# Editing a nanobody against a thioredoxin-like fold protein

The target, an alphaproteobacterial thioredoxin-like fold domain-containing protein: MAPASKERRVNKLFNAAAIAAATLFAASAASAQESEAPATNPGIERPGDRAIGDADAPLVLIEYASVACPHCAHWYEQNWPMVSDEFIDTGEVRFILREMLTGEPRLAMAGFLTARCADPELYYDAIHLLFDEQRAIFEAARDGGPRDQYVEIAAALGMNEREFDACLENQEMLNLVIADHEQAIADGVNGTPSFFFNGVQVDSRPAGEPPVFVWHADGEPLMIDGEMVSANADADSFRRIILHFLTQAGE

The starting nanobody: QVQLQESGGGLVQAGGSLRLSCAASGSISSNNTEGWYRQAPGKQRELLASIINPNFKFYADSVKDRFTISRDNAKNTVYLQINSLKPEDTAVYYCNSMHWLGEEWLDSYWGQGTQVTVSS

A model of the two together, with the target as the first chain:
Amino acid sequence: MAPASKERRVNKLFNAAAIAAATLFAASAASAQESEAPATNPGIERPGDRAIGDADAPLVLIEYASVACPHCAHWYEQNWPMVSDEFIDTGEVRFILREMLTGEPRLAMAGFLTARCADPELYYDAIHLLFDEQRAIFEAARDGGPRDQYVEIAAALGMNEREFDACLENQEMLNLVIADHEQAIADGVNGTPSFFFNGVQVDSRPAGEPPVFVWHADGEPLMIDGEMVSANADADSFRRIILHFLTQAGE
Amino acid sequence: QVQLQESGGGLVQAGGSLRLSCAASGSISSNNTEGWYRQAPGKQRELLASIINPNFKFYADSVKDRFTISRDNAKNTVYLQINSLKPEDTAVYYCNSMHWLGEEWLDSYWGQGTQVTVSS
């Protein structure tokens, strides 16, 4: 039965990795580089990552994101000009977006297929257009569907409508996006956006009395100049975090 | 032209279960993707589960151990099994079908909703 065999790739079973962890555990233990950091570390650059910035940059910043995740679009709106202009273009940060199917996963898939079908050098232009248009895409999805919005994005990326339709019908690429999402879940990435600075997970958690949301590094409050960093701040707070990790990379 | 009709809602005690159905009138190809949403009074519409392609189902974290989405292609119907219901699951439940492949992909269709009320 085709539907039943297709459901054997159920995300929860694959993400619970009881089967993949059991089989990959035995296989990974046999084939893994037993003395090094885990091959499945979500904070480490991998072959096939779509990176921008200098290959020798002292700081690798990985963001797990979905183009259909409102928090990801908000982070992009508040922070991307600063990160790009002050750190990527200067050669200090190498940036990698890792795709996840969070938010509205059907719209995330359409967006990532659109970005992957563009010329490789336009991948991040595609991602940024998708974030810019996210609200319009969501609003259209509630009505007659967001086809026109995606066709416009694809056209800006050099695809005519037939090329765009063929892109979204590319089953092999669709399965690769799913596999990347499932790998992120298996690696313990629980949501988006999630950030890794040279392998160190940085996330927002409550701390202090009274509790306020502040940035943490590997589960401990991130302290810069003896102060916690407010997670409610935008570009200024994230700039401080980047500068902190750049200082450590220089050591 | 596609119309969707949800059914299977109702009043249920906490800890109970319901099976919601989304039947389509007209032809929905096997290339459609479906999602289930809910909206509680005064809150934003929330995605609960979706089928992206035959091999991939997605669940929101808030429901992923209690809800199960499935599709019966012969009946042109998508189901949401909702178990271990809590009062906070009280909402109108909507299904959405989106044409995924072909020249009309991403055209979107919504049902009118079915009320689920969970009493303690």

The site centres on the target's E104, P105 and R106, with hydrophobic helix residues nearby and a stretch from A141 to Y150 alongside. Numbering is sequential along each chain. All structures and binding outcomes here are computed predictions, not laboratory measurements. Each mutant is compared with the parent sequence, the best design so far.

## L106P

Problem: The binder's L106, in CDR3, packs against target A110, P146, R147 and Y150. How does L106P affect the bound state?

Solution: The bound state is predicted to be destabilised, and no reliable pose emerges. Proline probably cannot fill leucine's space, and may distort the backbone.

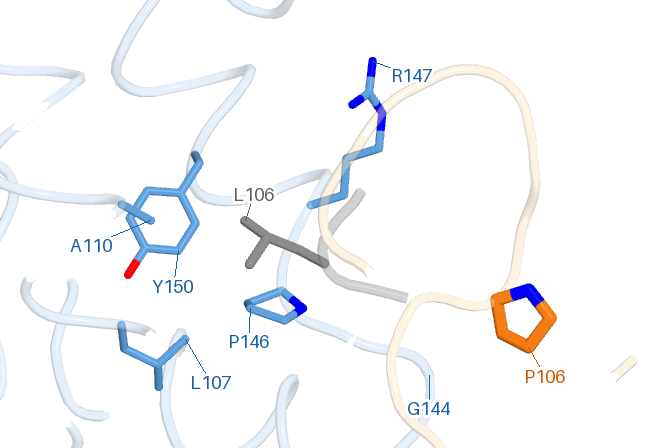
L106P laid onto the parent's pose near target A110, P146, R147 and Y150, with the old side chain gray, the new one orange and target residues blue. Dashes in these pictures mark polar contacts in a single prediction; the text counts only contacts that most of the models share.

## G102L

Problem: The backbone of G102, in the binder's CDR3, hydrogen-bonds to target E169. Is G102L good or bad for binding?

Solution: Bad, the prediction says. The mutant's placement is too uncertain for contacts to explain why, though a protruding side chain may crowd this turn.

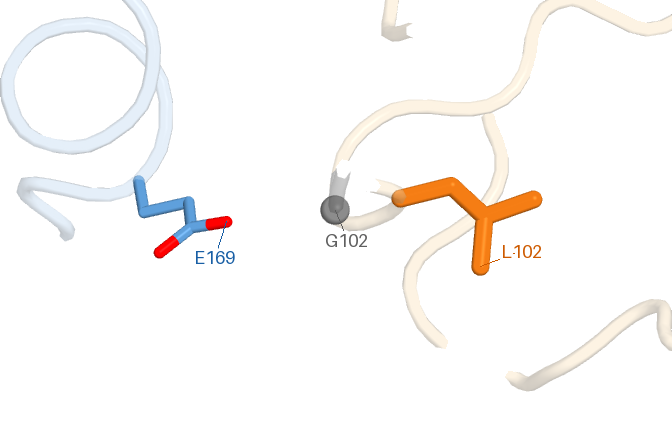
G102L beside target E169.

## G102P

Problem: What is the likely effect of G102P, at that same glycine bonded to target E169?

Solution: Likely a large gain in binding, so this becomes the parent sequence. Proline makes no lasting contact, and binder L101 leaves target E169. Binder W100 trades target L174 for a hydrogen bond to the L168 backbone, while binder Y37 settles against target E104. The ring may hold CDR3 in a useful shape, which leucine would not.

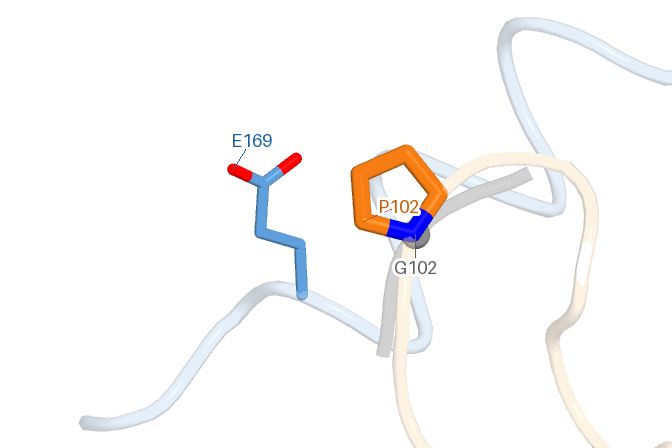
G102P beside target E169.

## I52Y

Problem: The binder's I52, in CDR2, rests on target P105. Is I52Y bad news for binding?

Solution: Yes, predicted binding falls. Tyrosine reaches target M109 and L174 but leaves P105, and binder W100 loses its bond to target L168. The ring seems too large to sit where isoleucine does.

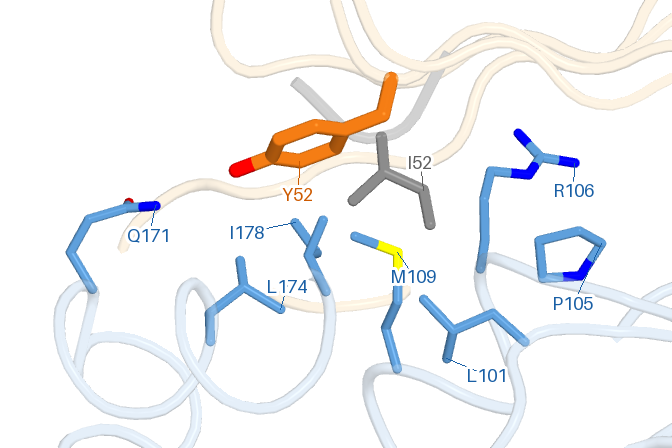
I52Y among target P105, M109 and L174.

## W105F

Problem: W105, in the binder's CDR3, now lies against target D165, L168 and E169. Is W105F worse at binding than the parent sequence?

Solution: No, it is predicted to be better, and it is carried forward. Phenylalanine keeps that packing and adds a backbone hydrogen bond to target R147. Binder I52 reaches target M109 and binder P102 meets target E169, although binder S108 loses its bond to target A141. The smaller ring plausibly lets the loop sit closer.

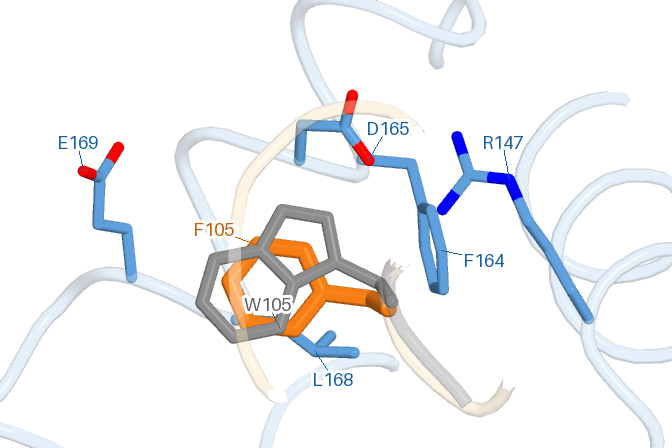
W105F with target R147, D165, L168 and E169.

## L106Y

Problem: Binder L106 now touches target L168 as well as A110, P146, R147 and Y150. Does L106Y improve complementarity?

Solution: No, predicted binding worsens greatly. Of those partners, tyrosine keeps only P146, and the whole pose shifts. New contacts form, such as binder W100 with target L113, but others go, including binder Y37's packing on target E104. The pocket appears to fit leucine closely.

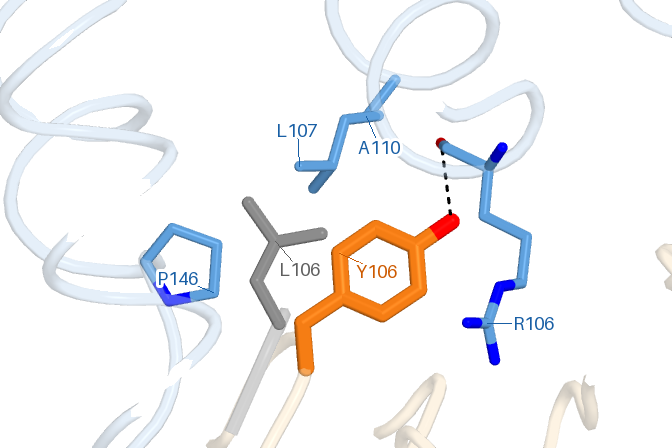
L106Y near target A110 and P146, with the old binder laid onto the new pose.

## N96Q

Problem: N96, at the base of the binder's CDR3, hydrogen-bonds to target R106. What does N96Q do to the bound state?

Solution: It destabilises the modelled complex. Glutamine still bonds to R106, but binder Y37 no longer packs against target E104. The extra methylene may push this polar cluster out of line.

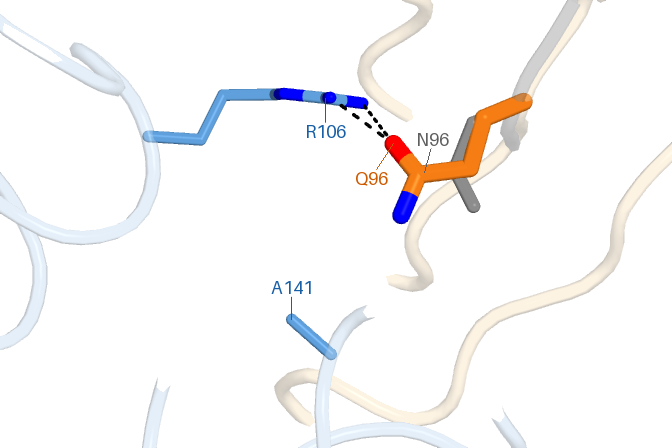
N96Q with target R106 and A141.

## F105T

Problem: Binder F105 covers target D165, L168 and E169, and its backbone bonds to target R147. Good or bad for binding: F105T?

Solution: Very bad, by prediction. Threonine keeps the R147 bond and L168 contact and hydrogen-bonds to D165, but leaves E169. Binder S50 gains contacts with target E104 and P105, while binder Y37 loses its bond to target R106. A small polar group apparently cannot replace the ring's broad surface.

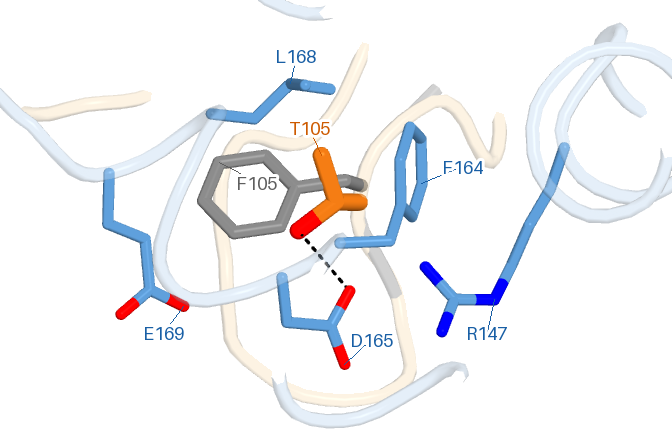
F105T with target R147, D165, L168 and E169.

## K57T

Problem: K57, in the binder's CDR2, has no persistent target contact. What should we expect from K57T?

Solution: Likely no real change in binding, and the parent sequence stays. Threonine finds no steady partner either, and binder I52 loses its contact with target R106 at no evident cost.

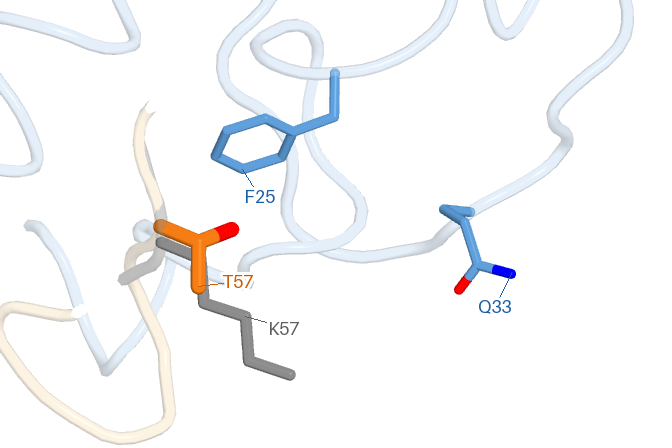
K57T with target F25 and Q33.

## K57H

Problem: Is K57H, replacing the same unengaged lysine, bad news for binding?

Solution: It is predicted to be neither good nor bad, so lysine remains. Histidine also makes no lasting contact, suggesting that this side chain contributes little.

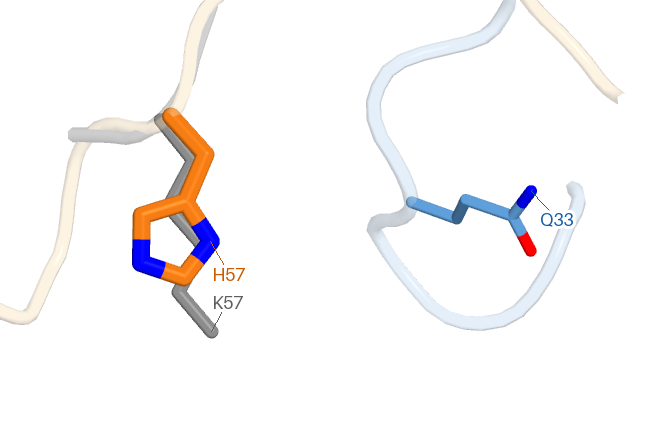
K57H with target Q33.

## T33D

Problem: T33, in the binder's CDR1, packs against target R106 and hydrogen-bonds to it through the backbone. Does T33D bind worse than the parent sequence?

Solution: No, it is predicted to bind better, and it becomes the parent sequence. The contacts are unchanged and so do not explain the gain. A negative charge near arginine may help, although no salt bridge is seen.

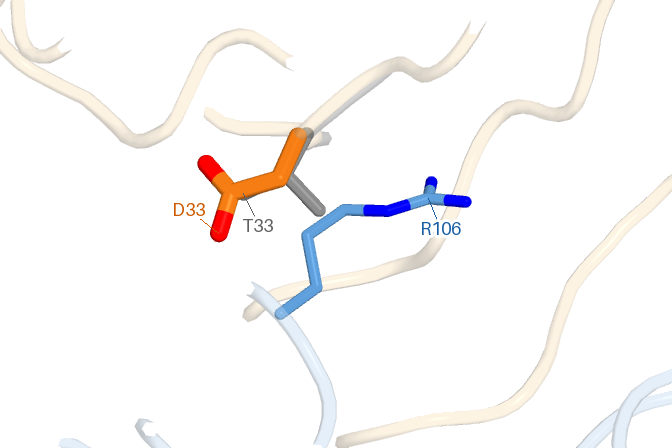
T33D beside target R106.

## D107N

Problem: D107, in the binder's CDR3, only grazes target G144, G145 and R147. Does D107N improve the fit?

Solution: No, predicted binding is essentially unchanged, and the edit is not kept. Asparagine packs against R147, perhaps offsetting a lost charge attraction.

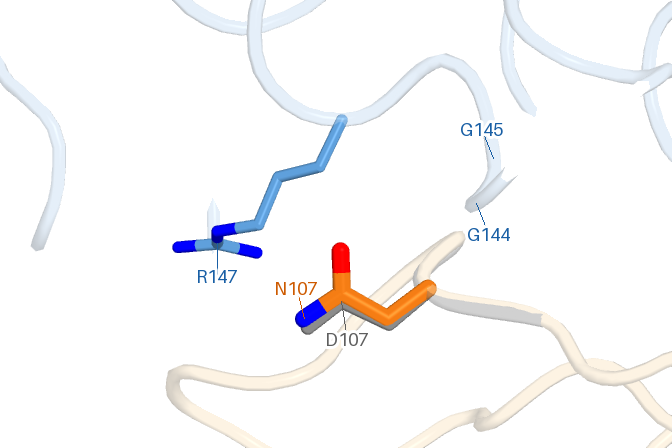
D107N near target G144, G145 and R147.

## F105W

Problem: Binder F105 still lies on target D165, L168 and E169, with its backbone bonded to target R147. With D33 in the binder, how does F105W affect the bound state?

Solution: The predicted complex is strongly destabilised. Tryptophan keeps the packing but loses the R147 bond, and binder E103 loses its backbone bonds to target R147 and D165. This supports the inference that the larger ring holds the loop away.

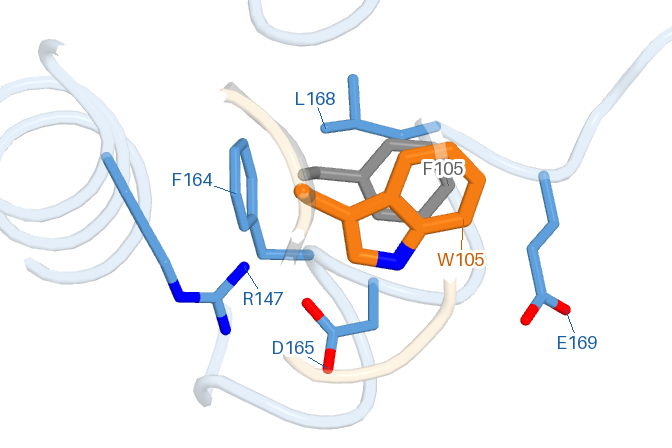
F105W with target R147, D165, L168 and E169.

## N96I

Problem: Binder N96 now hydrogen-bonds to target R106 through both side chain and backbone. Is N96I good or bad for binding?

Solution: Very bad, in the prediction. Isoleucine merely packs against R106. Binder D33 loses its bond to that arginine too, binder I52 leaves target M109, and binder E103 lets go of target R147. Together with the glutamine mutant, this suggests that both polarity and length matter here.

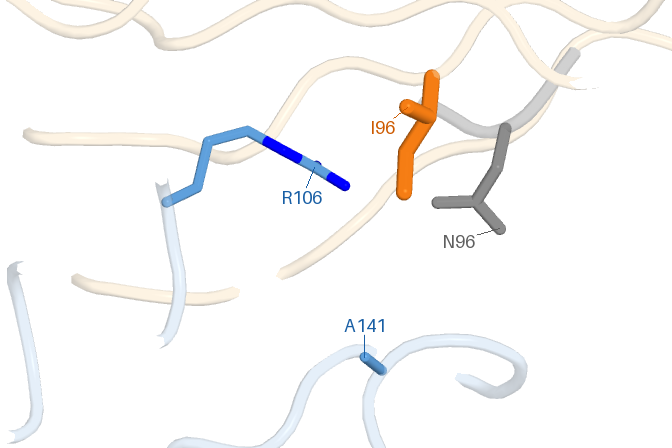
N96I with target R106 and A141.

## F58H

Problem: F58, in the binder's CDR2, packs against target T102 and P105. What is the likely effect of F58H?

Solution: Likely no real change in binding, so phenylalanine stays. Histidine keeps P105 but not T102, and binder L47 slips off P105. Either flat ring seems adequate.

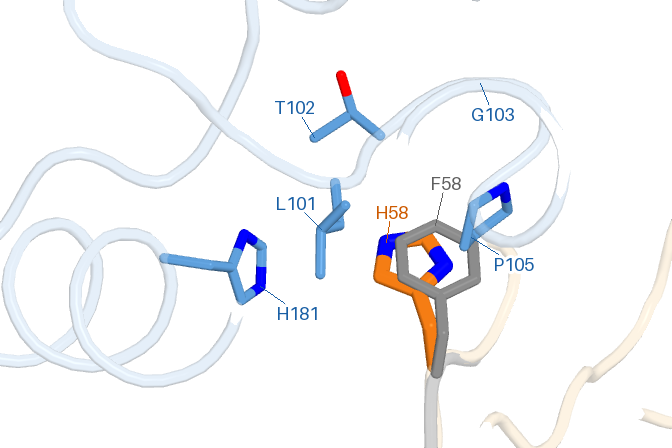
F58H near target T102 and P105.

## What this target wants

The best design carries T33D, G102P and W105F. It has a confidently modelled interface and is predicted to bind far better than the start.

Its sequence: QVQLQESGGGLVQAGGSLRLSCAASGSISSNNDEGWYRQAPGKQRELLASIINPNFKFYADSVKDRFTISRDNAKNTVYLQINSLKPEDTAVYYCNSMHWLPEEFLDSYWGQGTQVTVSS

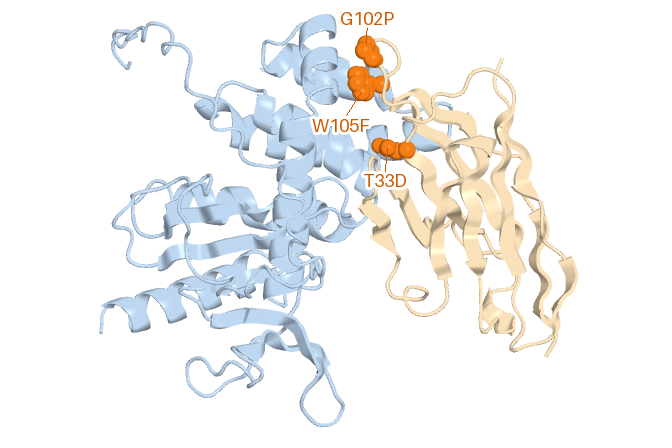
The final complex, with the target pale blue, the binder pale orange and the changed side chains as orange spheres.

The predictions favor polar partners around target R106: aspartate at binder position 33 and a short amide at 96, supported by binder Y37. Beside them, target P105 suits a compact hydrophobic residue at binder position 52 and accepts either tested ring at 58.

Further along CDR3, they favor proline at 102, phenylalanine at 105 against target D165, L168 and E169, and leucine at 106 between target A110, P146 and Y150. Binder F56, M98, W100 and W110 also carry the modelled interface but were never varied. Binder positions 57 and 107 tolerate the edits tried.

The predictions argue against tyrosine at binder position 52, a longer or nonpolar residue at 96, leucine at 102, tryptophan or threonine at 105, and proline or tyrosine at 106.